# Variants of a nanobody against ferrous iron transport protein A

The surface that this nanobody covers on ferrous iron transport protein A, from the Terrabacteria group, consists mostly of β-strands, with a few residues from adjoining loops. This section ranks variants of the 122-residue nanobody, each made from the running best and compared with it. All structures and effects on binding described here come from computation rather than measurement.

Target sequence: MNPKEVSVTSMRSGQSGVVTGIAGGHEVSRRLQAMGVKTGKPITKVSGMFFWGPVTVRVGHTQLSIGHGMASKIMVEVAE

Starting binder sequence: QVQLQESGGGLVQPGGSLRLSCAASGFTFSKYFMYWVRQAPEKGLEWVSTIFASGNLTYYKDSVKGRFTVSRDNAKNTLYLQMNSLKPEDAAQYYCARLGEDYEKGTVHEYRGQGTQVTVSS

Predicted structure:
Amino acid sequence: MNPKEVSVTSMRSGQSGVVTGIAGGHEVSRRLQAMGVKTGKPITKVSGMFFWGPVTVRVGHTQLSIGHGMASKIMVEVAE
Amino acid sequence: QVQLQESGGGLVQPGGSLRLSCAASGFTFSKYFMYWVRQAPEKGLEWVSTIFASGNLTYYKDSVKGRFTVSRDNAKNTLYLQMNSLKPEDAAQYYCARLGEDYEKGTVHEYRGQGTQVTVSS
């Protein structure tokens, strides 16, 4: 089974995977890491509008609501 | 039924080693990433390590990197955690886990076994 890397915003609601990285600059990375988004943690997309609006995820055992722009920077490897 | 059963815990001295096992059944083990979490009395659940379905990619919490090795044998439906250079801070109930595919409003399903206790004492 080969994993497939996608942005959180491209995940379907209820889909799970593993955080593989954060795209973008140091400020985006520092902010997401401070909220608990770290490479290797399990992540589930709980909810979010397709093109706009906040995205709710669960990372490890923490639920977060983050803006669409920041959510688009969270890279996730999903199983097919 | 998804079932996970951890074993291999025990009492060990600081600096010692233990190998945990997790027997999986009720699902196609080789298709799912798996992870280890732990819970100490003064902490909530804490992520420890993740391994991808093929076993080719692994991730570790910073404080265990270099000391713990996660692995899997997909032919035996078994997940492992080799723990070396154990410290008192590693003492916890260890669980293997898989995320569920079902979503309920505002919740995320996680399958875990009963856990296996790791105690580190002098």

Residues are numbered sequentially along each chain, without an antibody numbering scheme. In the starting model, the binder's CDR1 and CDR2 gather around target V18 and P42, while CDR3 extends to target G14, S16, T44, R58 and H61. The binder's framework also takes part: W47 lies against target G40 and K41, and V37 and L45 against target H61.

## Trial 1: F33L

Introduced into the starting design, F33L produces a predicted loss in binding. Binder F33, in CDR1, rests on target G17, V18 and P42, whereas the leucine variant cannot be placed reliably. Leucine is hydrophobic but smaller and branched, so it may cover this glycine and its neighbours less well than a flat ring.

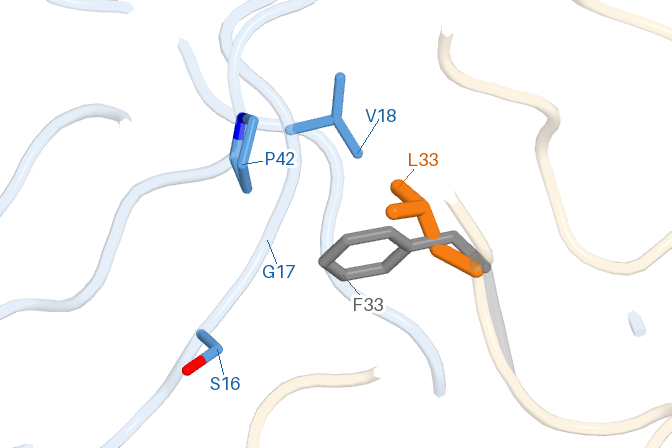
F33L laid onto the earlier pose, with the old side chain gray, the new one orange, and target S16, G17, V18 and P42 blue. Here and below, any dashes link polar atoms that lie close in one sampled model; only those that persist from model to model count as bonds in the text.

## Trial 2: K31N, Y59I and G106A

In the variant combining K31N, Y59I and G106A, predicted recognition of the target is poorer. Beforehand, binder K31 in CDR1 only grazes target A79, G106 in CDR3 has no lasting contact, and Y59 in CDR2 lies against target V18, T39 and G40. The variant has no dependable pose. Losing the tyrosine's packing is a plausible cause, but the effects of these edits cannot be separated.

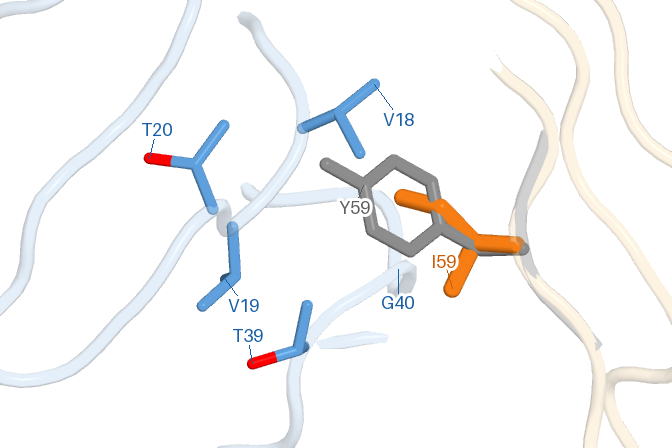
Y59I laid onto the earlier pose, beside target V18, T39 and G40.

## Trial 3: F33R

Predicted affinity for the F33R variant goes down. The ring that covers target G17, V18 and P42 gives way to a flexible, charged side chain, and no convincing complex emerges. This largely nonpolar patch probably offers little compensation for taking arginine out of water.

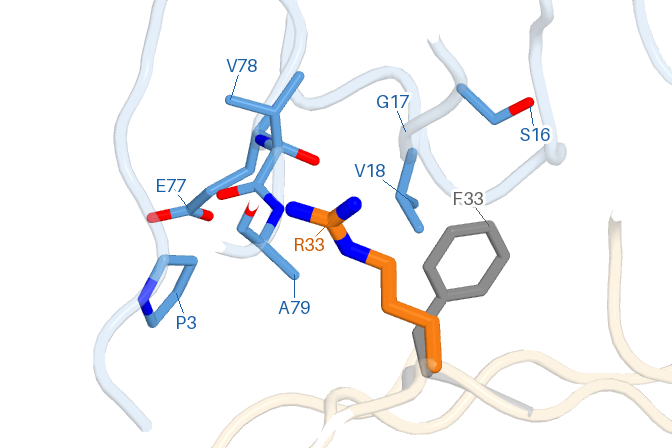
F33R laid onto the earlier pose, near target G17, V18 and E77.

## Trial 4: Y35S

The Y35S edit is predicted to destabilize binding. Binder Y35, in CDR1, leans on target P42, and with serine the binding mode becomes uncertain. Aromatic rings often pair well with proline, and serine, although it keeps a hydroxyl, is probably too short to supply that packing.

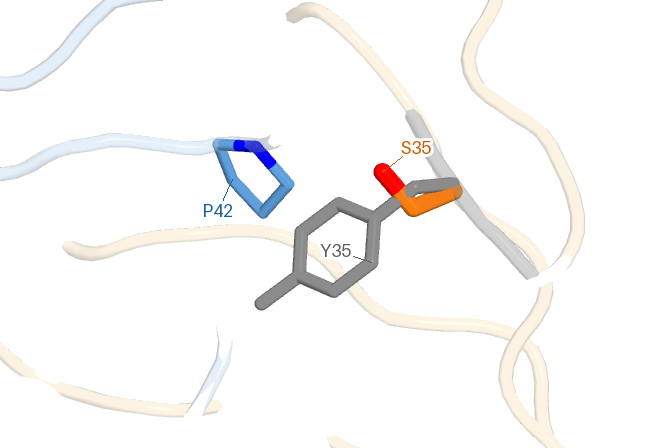
Y35S laid onto the earlier pose, next to target P42.

## Trial 5: F52L

The F52L variant looks, in prediction, like a far better binder than the running best. Binder F52, in CDR2, touches target P3, V18 and E77, while leucine retains only V18. The backbone hydrogen bond from binder V108 to target R58 also disappears. These losses do not explain the gain, although a smaller side chain might let the surrounding interface settle more comfortably. F52L is carried forward.

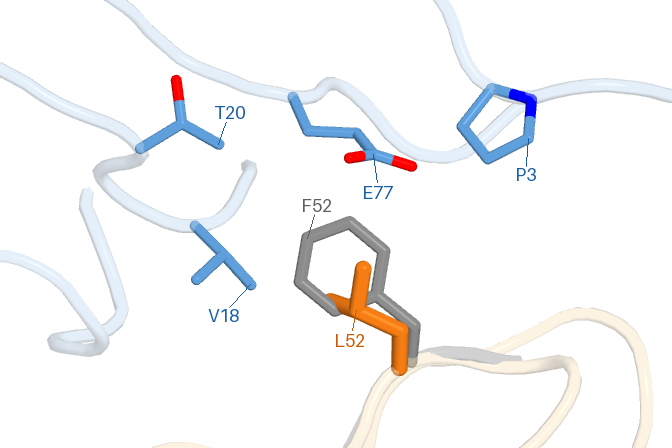
F52L with target P3, V18, T20 and E77.

## Trial 6: F33E

The F33E variant is expected to engage the target far less strongly than the running best, which now carries L52. Binder F33 still covers target G17, V18 and P42 in this background, and glutamate leaves the complex poorly defined. With both charges now disfavored, the position appears to need a nonpolar side chain.

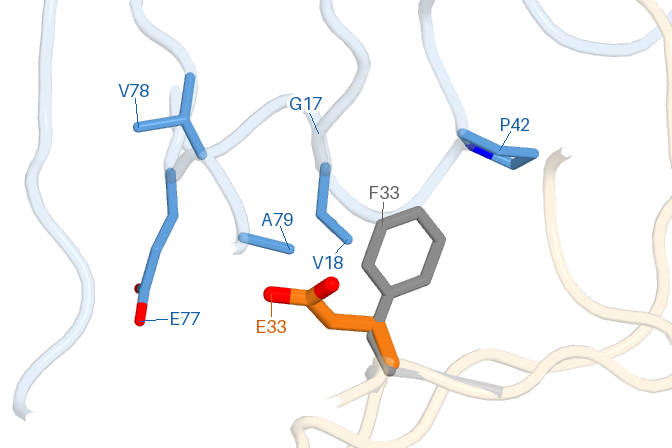
F33E laid onto the earlier pose, near target G17, V18, P42 and E77.

## Trial 7: T50M

Introduced into the running best, T50M produces a large loss in predicted binding. Binder T50, in CDR2, both touches target V18 and forms a hydrogen bond to the backbone of target G40. The methionine variant finds no reliable orientation. It lacks the threonine hydroxyl and adds length, so a lost bond and crowding may both contribute.

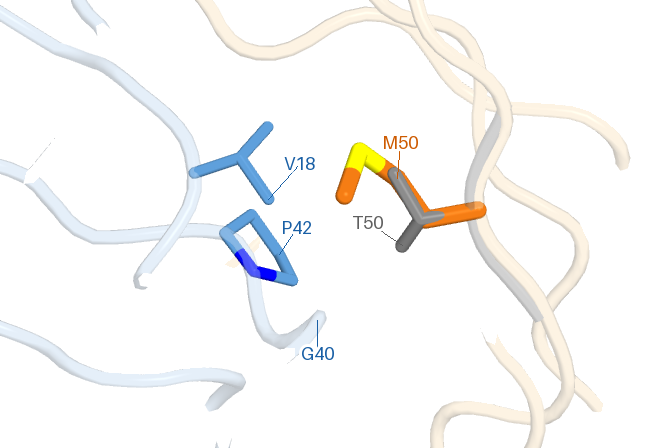
T50M laid onto the earlier pose, with target V18, G40 and P42.

## Trial 8: F33L

In the F33L variant, now made alongside L52, predicted recognition is far poorer. The ring's contacts with target G17, V18 and P42 again give way to an uncertain pose. Agreement across both backgrounds suggests that hydrophobicity alone is insufficient at binder position 33.

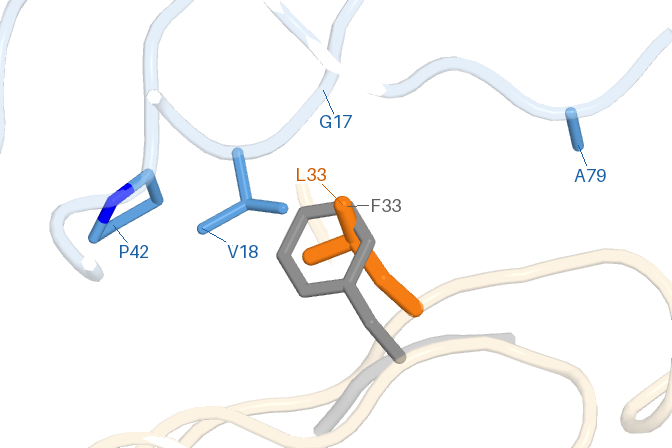
F33L with target G17, V18, P42 and A79.

## Trial 9: F33Y

Predicted affinity for the F33Y variant goes down sharply. Tyrosine retains the ring that meets target G17, V18 and P42, yet the variant cannot be positioned with confidence. Since the only addition is a hydroxyl, the tip of the ring may have no spare room or no partner for a polar group.

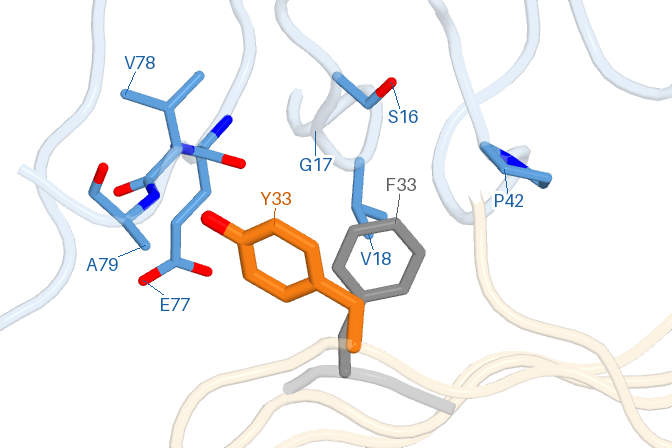
F33Y among target G17, V18, P42, E77 and A79.

## Trial 10: F33N

The computed verdict on F33N is that it strongly destabilizes binding. No well-defined arrangement replaces the packing on target G17, V18 and P42. Asparagine is short and polar, and presumably cannot span the surface that phenylalanine covers.

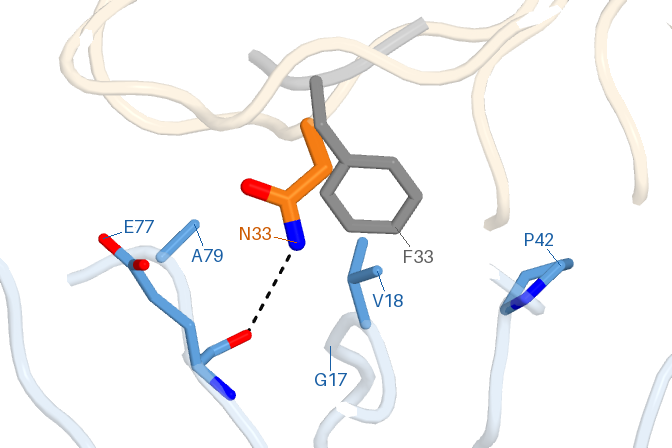
F33N near target G17, V18 and P42.

## Trial 11: E110D

The E110D variant looks like a far worse binder than the running best in the calculations. Binder E110, in CDR3, lies against target H61 and forms a hydrogen bond with it, while the aspartate variant has no trustworthy pose. Aspartate keeps the charge but is a methylene shorter, which suggests that reaching the histidine matters.

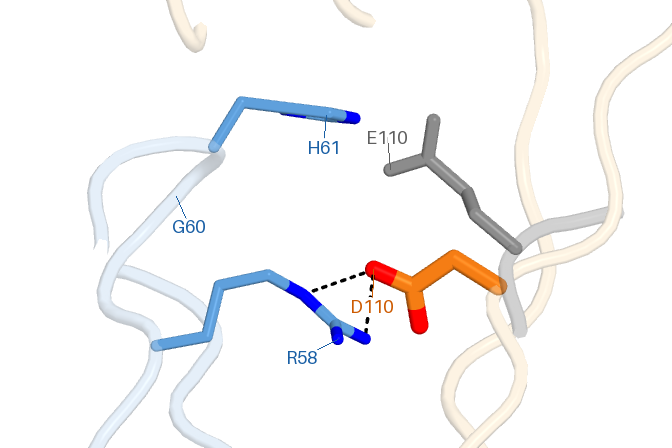
E110D with target R58, G60 and H61.

## Trial 12: V108W

The V108W variant is predicted to engage the target about as strongly as the running best. Binder V108, in CDR3, contacts target T44 and R58, whereas tryptophan contacts R58 and H61. The position appears to accommodate bulk, perhaps by trading one contact for another of similar value. Valine is retained.

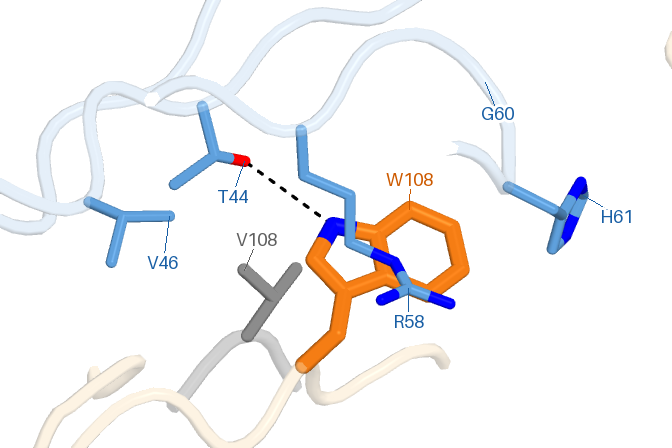
V108W beside target T44, R58 and H61.

## Trial 13: L57R

Introduced into the running best, L57R produces a predicted gain in binding. Binder L57, in CDR2, has no persistent partner, but arginine forms a salt bridge with target E77. Its length and positive charge suit this acidic side chain and probably account for the gain. L57R joins F52L in the running best.

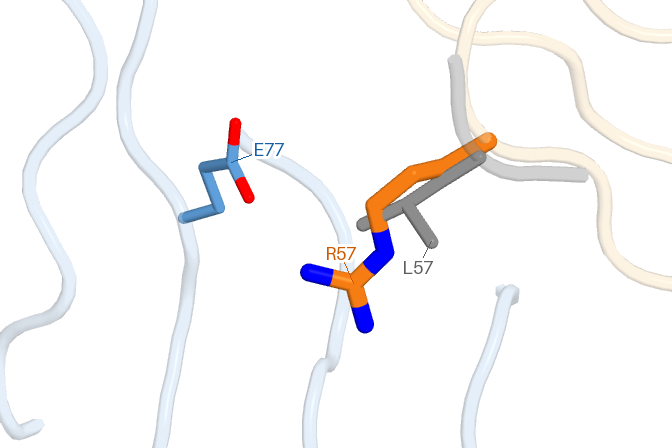
L57R with target E77.

## Trial 14: N56G, E101Y and T107V

In the variant combining N56G, E101Y and T107V, predicted recognition is better. Binder positions 56, in CDR2, and 107, in CDR3, make no consistent contact before or after. E101, also in CDR3, likewise has none, but tyrosine settles against target G14 and T44 and forms a hydrogen bond to the backbone of target V46. Binder F33 additionally comes to touch target S16.

Tyrosine offers both a packing surface and a hydrogen-bonding group, which suits these contacts, but the gain can be assigned only to the combination. All three edits are carried forward.

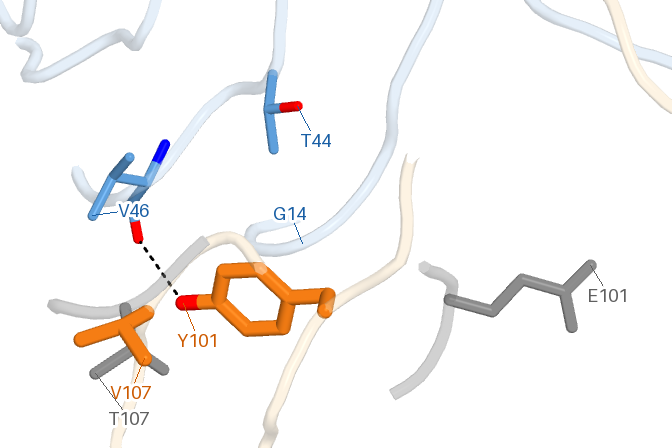
E101Y and T107V, with the old binder laid onto the new pose, near target G14, T44 and V46.

## Trial 15: F33Q

Predicted affinity for the F33Q variant falls steeply. Binder F33 now spans target S16, G17, V18 and P42, and with glutamine the placement of the binder is unresolved. The extra reach relative to asparagine apparently does not make an amide a substitute for the ring.

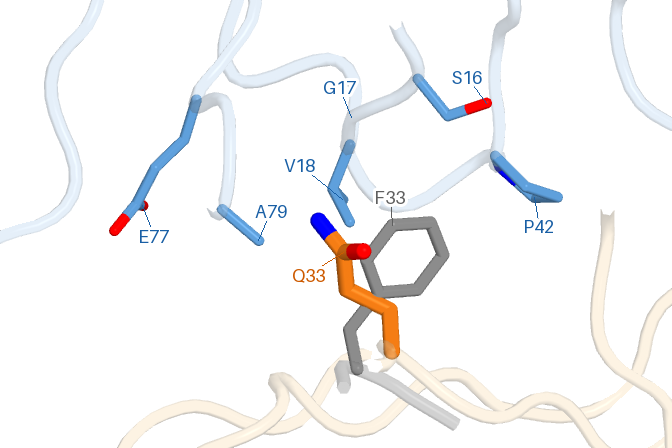
F33Q with target S16, G17, V18 and P42.

## Trial 16: Y101R

The Y101R edit is computed to be strongly destabilizing for binding. Arginine gives up the tyrosine's contacts with target G14, T44 and V46, and instead forms a hydrogen bond to the backbone of target E80 at the end of the chain. Binder F33 also loses its contact with target S16. Both charged residues tried at position 101 fail to engage the patch that tyrosine covers, which supports a role for aromatic packing there. Y101 stays.

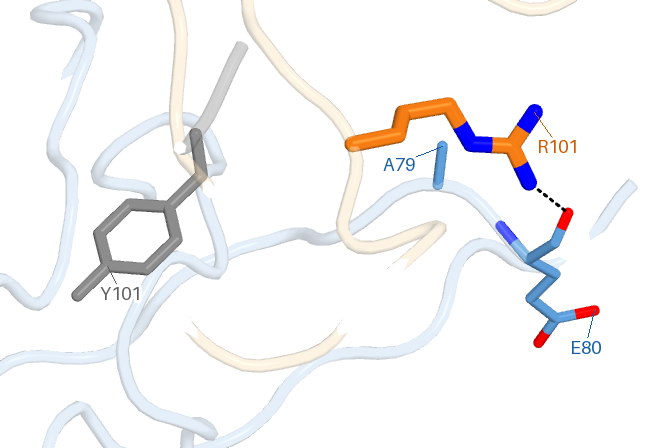
Y101R, with the old binder laid onto the new pose, near target A79 and E80.

## Trial 17: V107T

As modelled, the V107T variant looks like neither a better nor a worse binder than the running best. Neither side chain keeps contact with the target, and valine is retained. This reversion suggests that T107V contributes little in trial 14, leaving E101Y as the likelier source of that gain, although N56G is never tested alone.

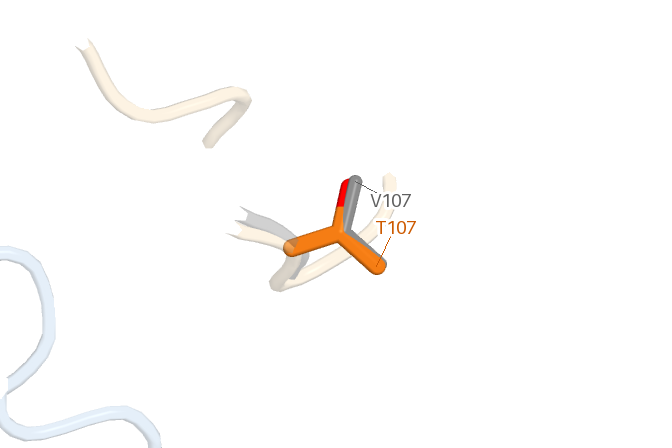
V107T, with no target residue close enough to be drawn.

## The combination of F52L, N56G, L57R, E101Y and T107V

The overall best design is the variant from trial 14, which carries these five edits. Its predicted binding is far better than that of the start, and its interface is modelled with confidence.

Final binder sequence: QVQLQESGGGLVQPGGSLRLSCAASGFTFSKYFMYWVRQAPEKGLEWVSTILASGGRTYYKDSVKGRFTVSRDNAKNTLYLQMNSLKPEDAAQYYCARLGYDYEKGVVHEYRGQGTQVTVSS

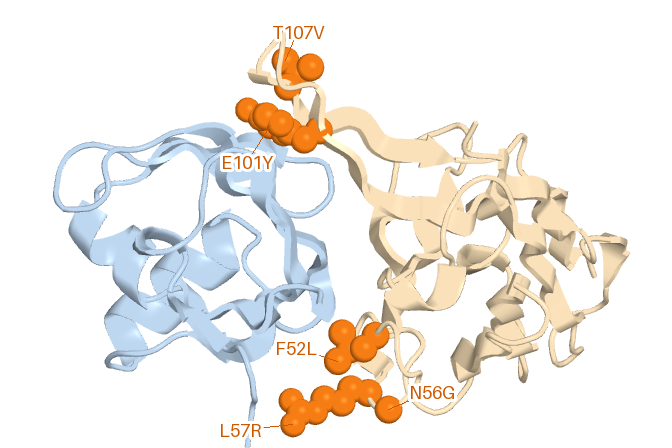
The whole final complex, with the target pale blue, the binder pale orange and the side chains that differ from the start as orange spheres.

Against this target, the predictions favor phenylalanine at binder position 33, over target S16, G17, V18 and P42. Around it they favor tyrosine at 35, a small hydrogen-bonding threonine at 50 and leucine rather than phenylalanine at 52. Elsewhere they favor side chains with enough reach: arginine at 57 for target E77, glutamate at 110 for target H61, and tyrosine at 101 for target G14, T44 and V46. Binder Y59 may also matter, though it is changed only in combination, and the contacts of binder V37, L45, W47, L99 and Y103 remain untested. Positions 107 and 108 tolerate the alternatives tried.

The predictions disfavor every tested replacement of binder F33, even tyrosine, as well as shortening the side chain at 35 or 110, placing methionine at 50, and exchanging the ring at 101 for arginine.